The target is dTDP-4-dehydrorhamnose 3,5-epimerase from Candidatus Shapirobacteria.

Target sequence: MPYTSITETKIKGVFTIQPMVFGDTRGWYLPELEVSELEAAIGIKLGIAQIASSFNTKAGILRGLHYQNPNTQGKLVQAVSGSVLDVAVDVRKDSPTFGQHVAVKLTSQEHNQLWVPPGMAHGYLALEENTRFSYVVTDSVYDPSSEKGINAFDVSLGINWGMTRELIDLKERDLQLPNLKDISLENLL

Starting minibinder sequence: REEKMREYYPIFRDFADKAEEPFGGDSERYSKIFREGWALLRYAADNLNREEAKEEFEKFYEEVKQ

Predicted structure:
């Protein structure tokens, strides 16, 4: 069994994941993804399209909140160095948890992961310098013409980033993303 | 459902926005209520005609102004 836990959150389809870690005084080994076991636990076929990384030179770098419509994506995410606060927001029109979020600390020390299904806006805040973040992207590759987003500081989401706004650094594009109530119905999933 | 949600959405927004307005910057409370109103919008799209939907949106948002 390559996982010690795979646990659904309050948002249907979003799972916290703990791979089994095999360690001794030299270091550790873990299977970062066991495709068949994960598919069985979360109830979908992954359809892996892309593996990607982002690197954050300092604490306080925020990326998100992003999704694609059309060409939706699922994402298995983890911090391979450093740590992040990882956030998924439910933008599925028909979901009973529409507009709710989960926030999970992902660390390289714990090796914990989050599964973010299609229909979620996703982003993260780097909590340490030199944080490397890894994505296993399903269904569709990155497509800038499909990219949509929600303002990470939308008061209606109630995301506690745990860092004062002045310390948070993000792209101008992400600063200008709409609040949830201002996203047109057609751009929700 | 999507066609009905598109039809009822402007009506829903009119009531939701008016319910938020009198309280100024207390958007957190009304944002939570907006999400609860979204559940009513879904229900109306599946089960109600336009007049019934309007009445239910009005009733909901009048009650939450308290």
């Amino acid at each position: 069994m390559p996982y010690t836990s795979i646990t659904e959150t309050k948002i249907k389809g979003v799972f916290t994941i703990q791979p089994m870690v095999f360690g001794d005084t030299r270091g550790w080994y873990l299977p970062e993804l066991e495709v068949s076991e994960l598919e069985a636990a979360i109830g979908i076929k992954l359809g892996i399209a892309q593996i990607a990384s982002s690197f954050n030179t300092k604490a306080g770098i925020l990326r998100g909140l992003h999704y694609q419509n059309p060409n939706t994506q699922g994402k298995l995410v983890q911090a391979v160095s450093g740590s992040v606060l990882d956030v998924a927001v439910d933008v599925r029109k028909d979901s009973p948890t529409f507009g709710q979020h989960v926030a999970v600390k992902l660390t390289s020390q714990e090796h914990n992961q989050l599964w973010v299904p299609p229909g979620m806006a996703h982003g993260y805040l780097a909590l340490e310098e030199n944080t490397r973040f890894s994505y296993v992207v399903t269904d569709s590759v990155y497509d800038p013409s499909s990219e949509k987003g929600i303002n990470a500081f939308d008061v209606s989401l109630g995301i506690n980033w745990g860092m004062t706004r002045e310390l948070i650094d993000l792209k101008e594009r992400d600063l200008q993303l709409p609040n949830l109530k201002d996203i047109s119905l057609e751009n929700l999933l | 459902r999507e066609e009905k949600m598109r039809e009822y959405y402007p009506i829903f927004r009119d009531f939701a926005d008016k319910a938020e307005e009198p309280f100024g910057g207390d958007s957190e409370r009304y944002s939570k209520i907006f999400r609860e109103g979204w559940a009513l919008l879904r229900y109306a799209a599946d089960n109600l005609n336009r007049e019934e939907a309007k009445e239910e949106f009005e009733k909901f948002y009048e009650e939450v102004k308290q």

Every structure here is a prediction, and every statement about binding is inferred from those models rather than measured.

The first candidate, p.Phe34His, is predicted to weaken binding relative to the starting design. It puts a smaller, more polar ring in the binder's second helix. Neither version docks convincingly, so no contact explains the difference.

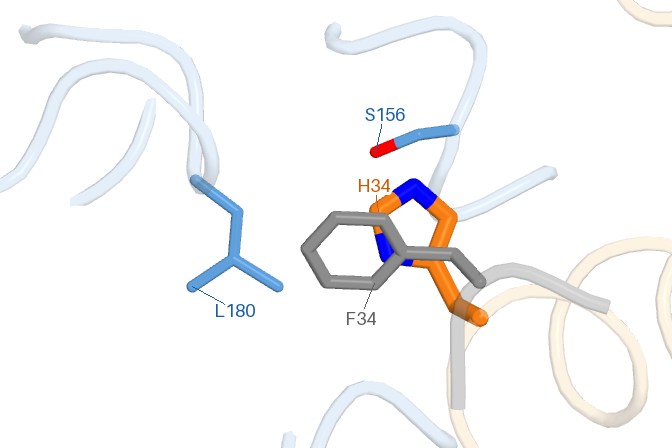
The p.Phe34His edit near target Ser156 and Leu180, with the old binder overlaid on the new pose, the old side chain gray, the new one orange and target residues blue. The close-ups each come from a single predicted structure, whose polar contacts are dashed; the discussion ignores those that don't recur across predictions.

In the same helix, p.Glu28Leu is predicted to destabilize the complex. A charge gives way to a hydrophobic side chain, and the binder's placement remains uncertain.

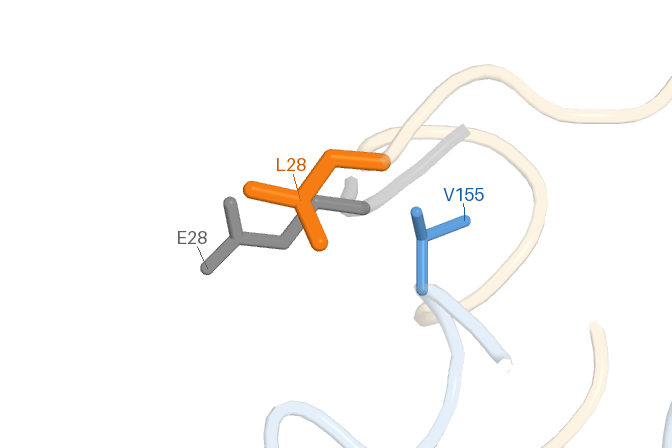
The p.Glu28Leu edit beside target Val155.

With p.Trp38Asp, predicted binding also weakens. Trading a broad aromatic ring for a short acid removes nonpolar surface, though there is no reliable pose to tie this to a target residue.

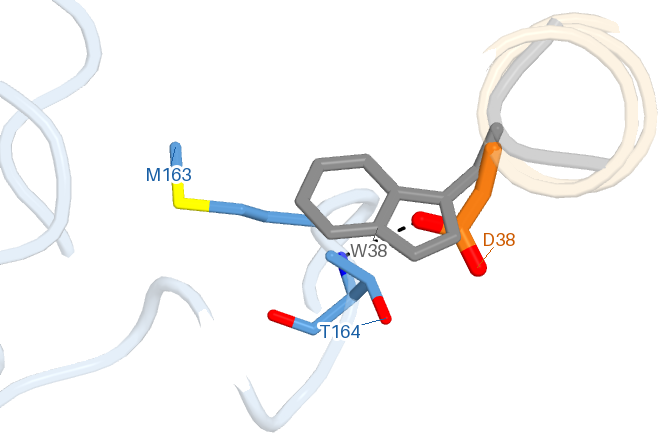
The p.Trp38Asp edit near target Met163 and Thr164, with the old binder overlaid.

The pair p.Glu28Asp/p.Phe34Ala is predicted to destabilize the complex. Both side chains shrink, the docking stays unresolved, and their effects cannot be separated.

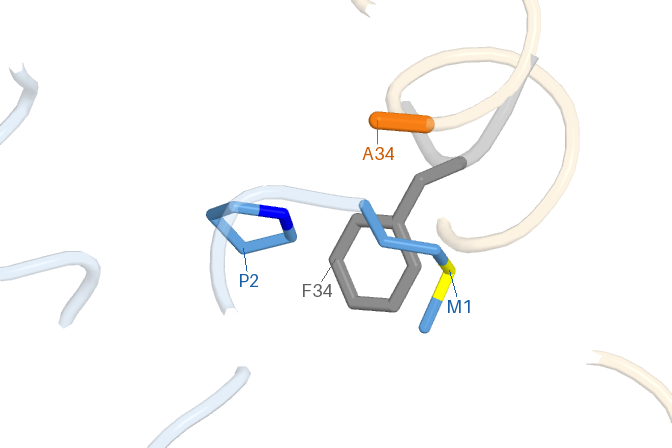
The p.Phe34Ala edit near target Met1 and Pro2, with the old binder overlaid.

Next, p.Arg35Lys/p.Arg42Thr is predicted to weaken binding. The second helix loses two arginines and a positive charge, again without settling on a site.

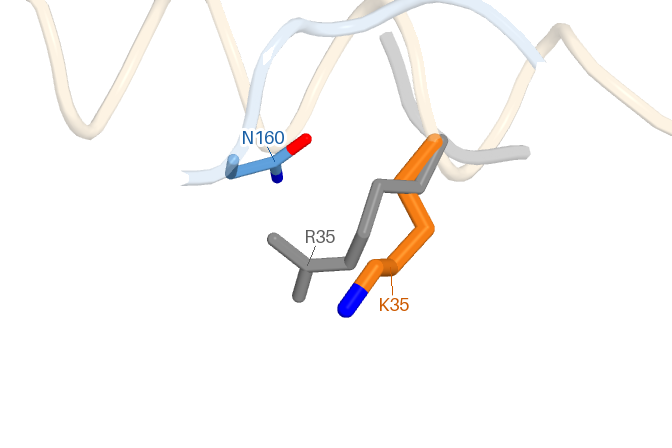
The p.Arg35Lys edit near target Asn160, with the old binder overlaid.

For p.Glu2Arg/p.Arg42Lys, the prediction is a less stable complex. One edit reverses a charge in the first helix and the other conserves one in the second, but there are no dependable contacts to interpret.

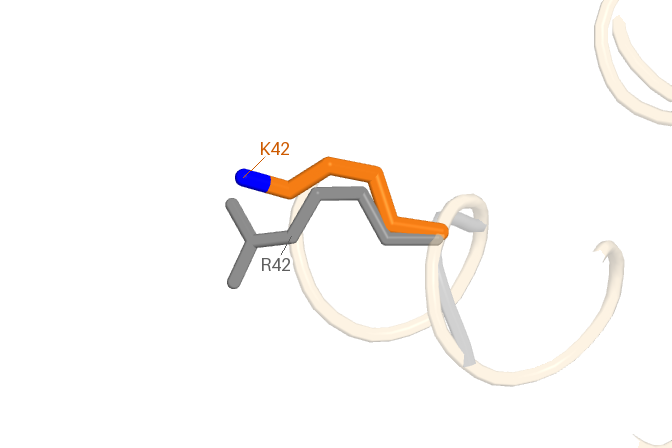
The p.Arg42Lys edit with the old binder overlaid and no target residue close enough to draw.

The candidate p.Glu2Gly/p.Arg42Met is predicted to weaken binding too. Removing both charges still yields no trustworthy pose, and the starting sequence remains the best design so far.

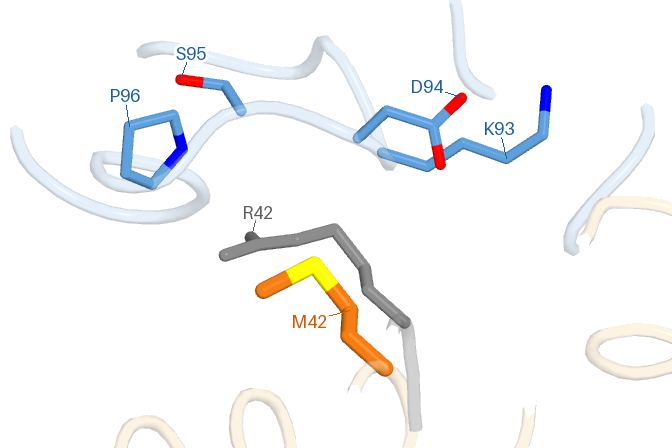
The p.Arg42Met edit beside target Lys93, Asp94, Ser95 and Pro96.

In the first helix, p.Tyr9Trp is predicted to stabilize the complex. The binder now has a credible pose, with Trp9 lying against target Lys181 and Leu185. The larger ring plausibly offers more surface to the leucine and the lysine's hydrocarbon stem. This edit is carried forward.

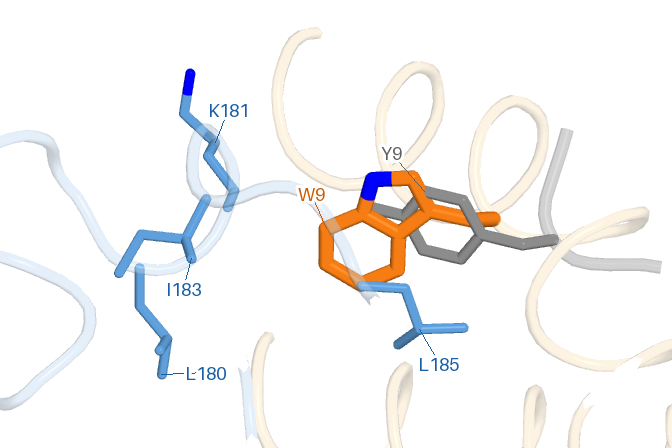
The p.Tyr9Trp edit among target Leu180, Lys181, Ile183 and Leu185.

On that background, p.Arg6Lys/p.Ser31Thr is predicted to weaken binding sharply. Binder Arg6 had rested against target Leu185 and formed a salt bridge with Glu186, while binder Ser31 met target Ser156. Now the pose itself is uncertain. Lysine's shorter reach or threonine's extra methyl group could be responsible, and neither edit is kept.

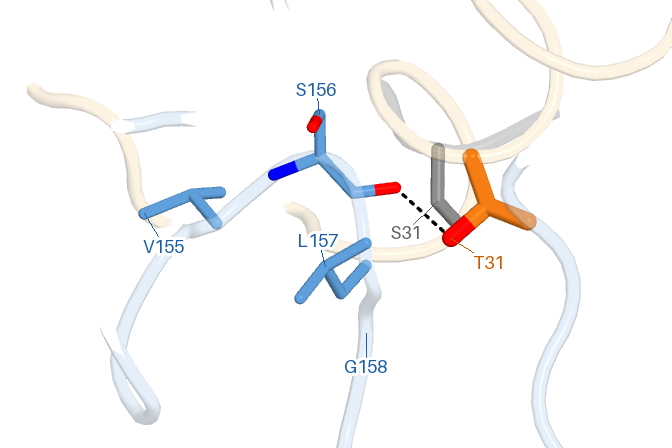
The p.Ser31Thr edit beside target Val155, Ser156, Leu157 and Gly158.

The combination p.Arg1Lys/p.Asp17Tyr leaves predicted binding essentially unchanged. At the binder's N-terminus, Lys1 fails to hold the arginine's salt bridge with target Asp94. In the first helix, Tyr17 gives up a salt bridge with target Lys181, instead leaning against that lysine and hydrogen bonding to Asp182. The gains may offset the losses, and the pair is set aside.

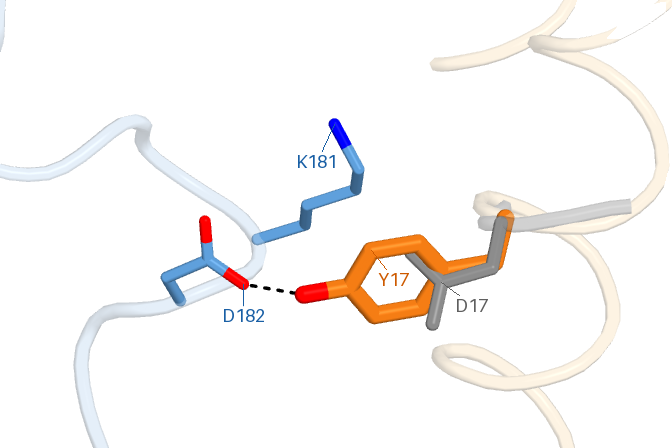
The p.Asp17Tyr edit beside target Lys181 and Asp182.

With p.Ser27Ala/p.Gly37Ala, the complex is predicted to become more stable. The contacts do not explain why: binder residue 27 only grazes target Val155 and Gly158 in either form, and residue 37 has no persistent partner. Binder Arg6 even loses its salt bridge with target Glu186, and Trp9 its contact with target Lys181. Alanine favors helices more than serine or glycine does, so a firmer second helix is a reasonable guess. Both edits join the best design so far.

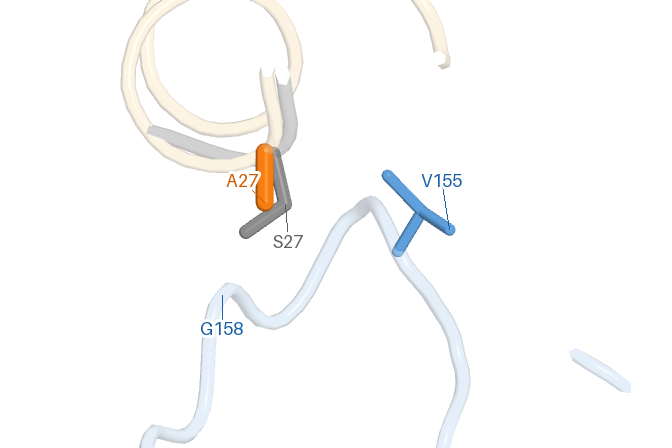
The p.Ser27Ala edit beside target Val155 and Gly158.

Back at position 9, p.Trp9Lys is predicted to strengthen binding greatly. Where the tryptophan lay against target Leu185, the lysine hydrogen bonds to the backbone of target Lys181 and Ile183. Binder Met5 and Trp38 now reach Leu185 and binder Arg35 meets target Gly99, although binder Arg42 loses a hydrogen bond to the backbone of target Ser95.

A slender chain ending in an amine can probably reach backbone carbonyls that neither aromatic residue serves well, while leaving its neighbors room to close around the leucine. Lys9 is carried forward.

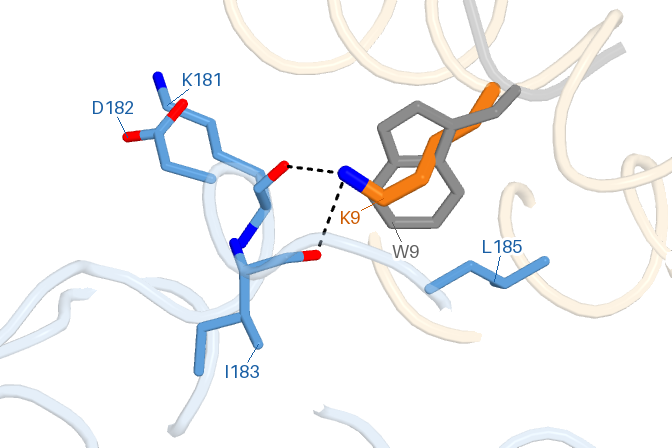
The p.Trp9Lys edit among target Lys181, Asp182, Ile183 and Leu185.

The edit p.Arg1Asn makes no appreciable difference to the predicted stability of the complex. The salt bridge with target Asp94 disappears, and Asn1 finds no lasting replacement. As the earlier lysine also suggested, this pairing seems to contribute little, perhaps because a chain end is mobile and solvated. Arg1 stays.

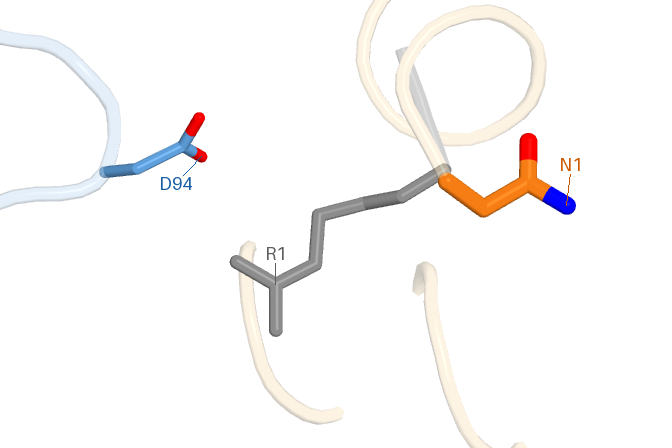
The p.Arg1Asn edit beside target Asp94.

In the second helix, p.Ser31Arg is predicted to destabilize the complex. The serine sat against target Ser156, whereas the arginine reaches Leu157 and Gly158 and hydrogen bonds to the glycine's backbone. Meanwhile binder Arg35 loses touch with target Gly99. The long side chain may disturb the seating of the helix by more than its new bond repays, and it is not kept.

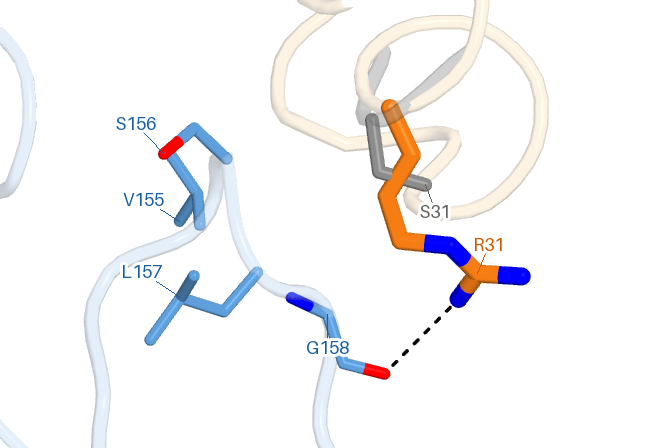
The p.Ser31Arg edit beside target Val155, Ser156, Leu157 and Gly158.

Together, p.Arg1His/p.Arg35Gln are predicted to strengthen binding. His1 makes a hydrogen bond to target Asp94 in place of the salt bridge. Gln35, in the second helix, keeps the arginine's contact with target Gln100 but not with Gly99. Shorter, largely neutral side chains may cost less to order and desolvate here, though the contacts show no obvious gain and neither edit can be credited alone. Both are carried forward.

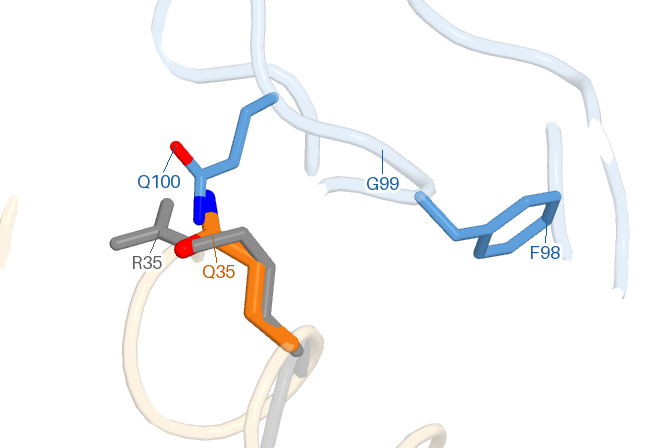
The p.Arg35Gln edit beside target Phe98, Gly99 and Gln100.

For p.Ser31Leu, the prediction is a much less stable complex. The leucine touches target Leu157 instead of Ser156, and binder Asp17 ends up near the like charge of target Asp182. Both arginine and leucine fare worse than serine despite their different chemistry, which points to size as the problem and fits the earlier pair containing threonine. Ser31 is retained.

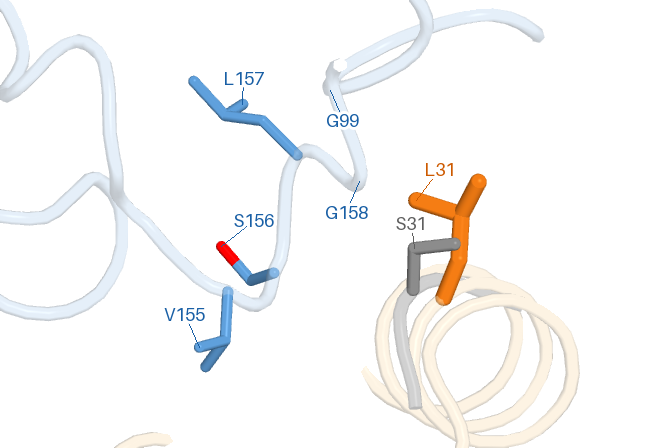
The p.Ser31Leu edit near target Gly99 and the stretch from Val155 to Gly158.

In the first helix, p.Glu2Gln/p.Phe12Gln is predicted to weaken binding. Binder Glu2 had lain against target Lys93 and formed a salt bridge with it, whereas Gln2 hydrogen bonds to Asp94. Binder Phe12 had covered part of target Lys181, which Gln12 no longer does. Binder Glu20 gains a contact with target Val155, but Lys9 loses its bond to the backbone of target Ile183. Losing the charge, the ring or both could account for the result, and the pair is dropped.

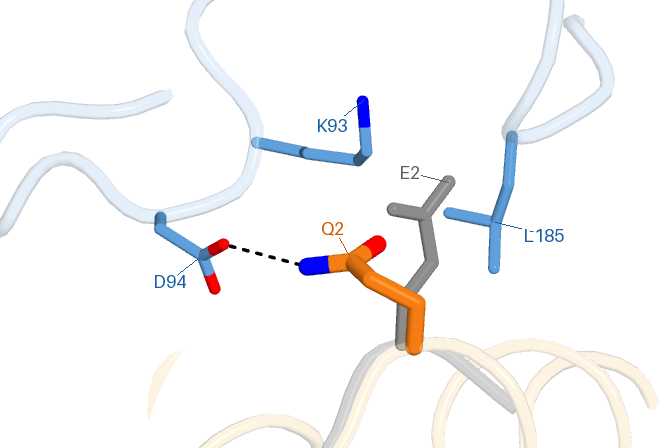
The p.Glu2Gln edit near target Lys93, Asp94 and Leu185.

The best design overall carries p.Arg1His/p.Tyr9Lys/p.Ser27Ala/p.Arg35Gln/p.Gly37Ala. It has a well-defined modelled interface and is predicted to bind far more strongly than the starting design.

Final sequence: HEEKMREYKPIFRDFADKAEEPFGGDAERYSKIFQEAWALLRYAADNLNREEAKEEFEKFYEEVKQ

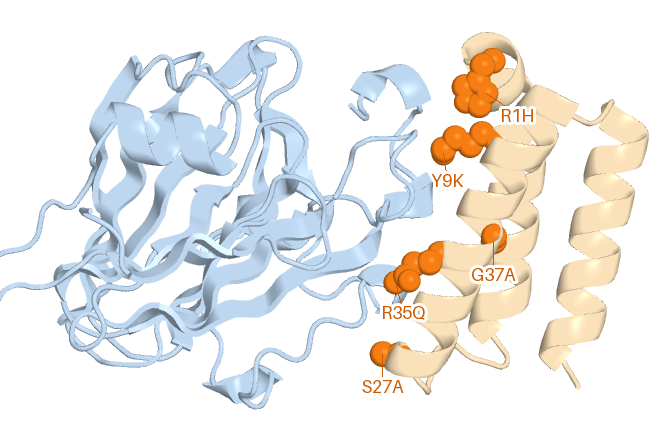
The final complex, with the target pale blue, the binder pale orange and side chains that differ from the start as orange spheres.

The predictions favor a binder whose first helix engages the target from Lys181 to Leu185. The clearest preference is for lysine at binder position 9, bonding to the backbone of target Lys181 and Ile183, with Met5 alongside it against Leu185. Target Lys181 takes nonpolar contact from binder Phe12, Ala16 and Phe34 and salt bridges from Asp17 and Glu20, while target Asp182 pairs with binder Arg13.

On the second helix, the models favor aromatic side chains around a small residue at 31. Binder Trp38 contacts target Lys93, Phe98, Leu185 and Leu188 and hydrogen bonds to the Lys93 backbone. Binder Tyr30, Ser31 and Phe34 cover the target helix at Val155 and Ser156, with Phe34 also reaching Leu180. At the edge, binder Glu2 pairs with target Lys93, and Arg42 rests against target Asp94. Position 1 is tolerant, and His1 with Gln35, like Ala27 with Ala37, is supported only as a pair.

The predictions argue against bulk at position 31, a ring in place of Lys9, and giving up the acid at 2 together with the ring at 12. They also discourage replacing Phe34 or Trp38 with smaller polar residues, although those edits were tried only before the binder had a reliable pose.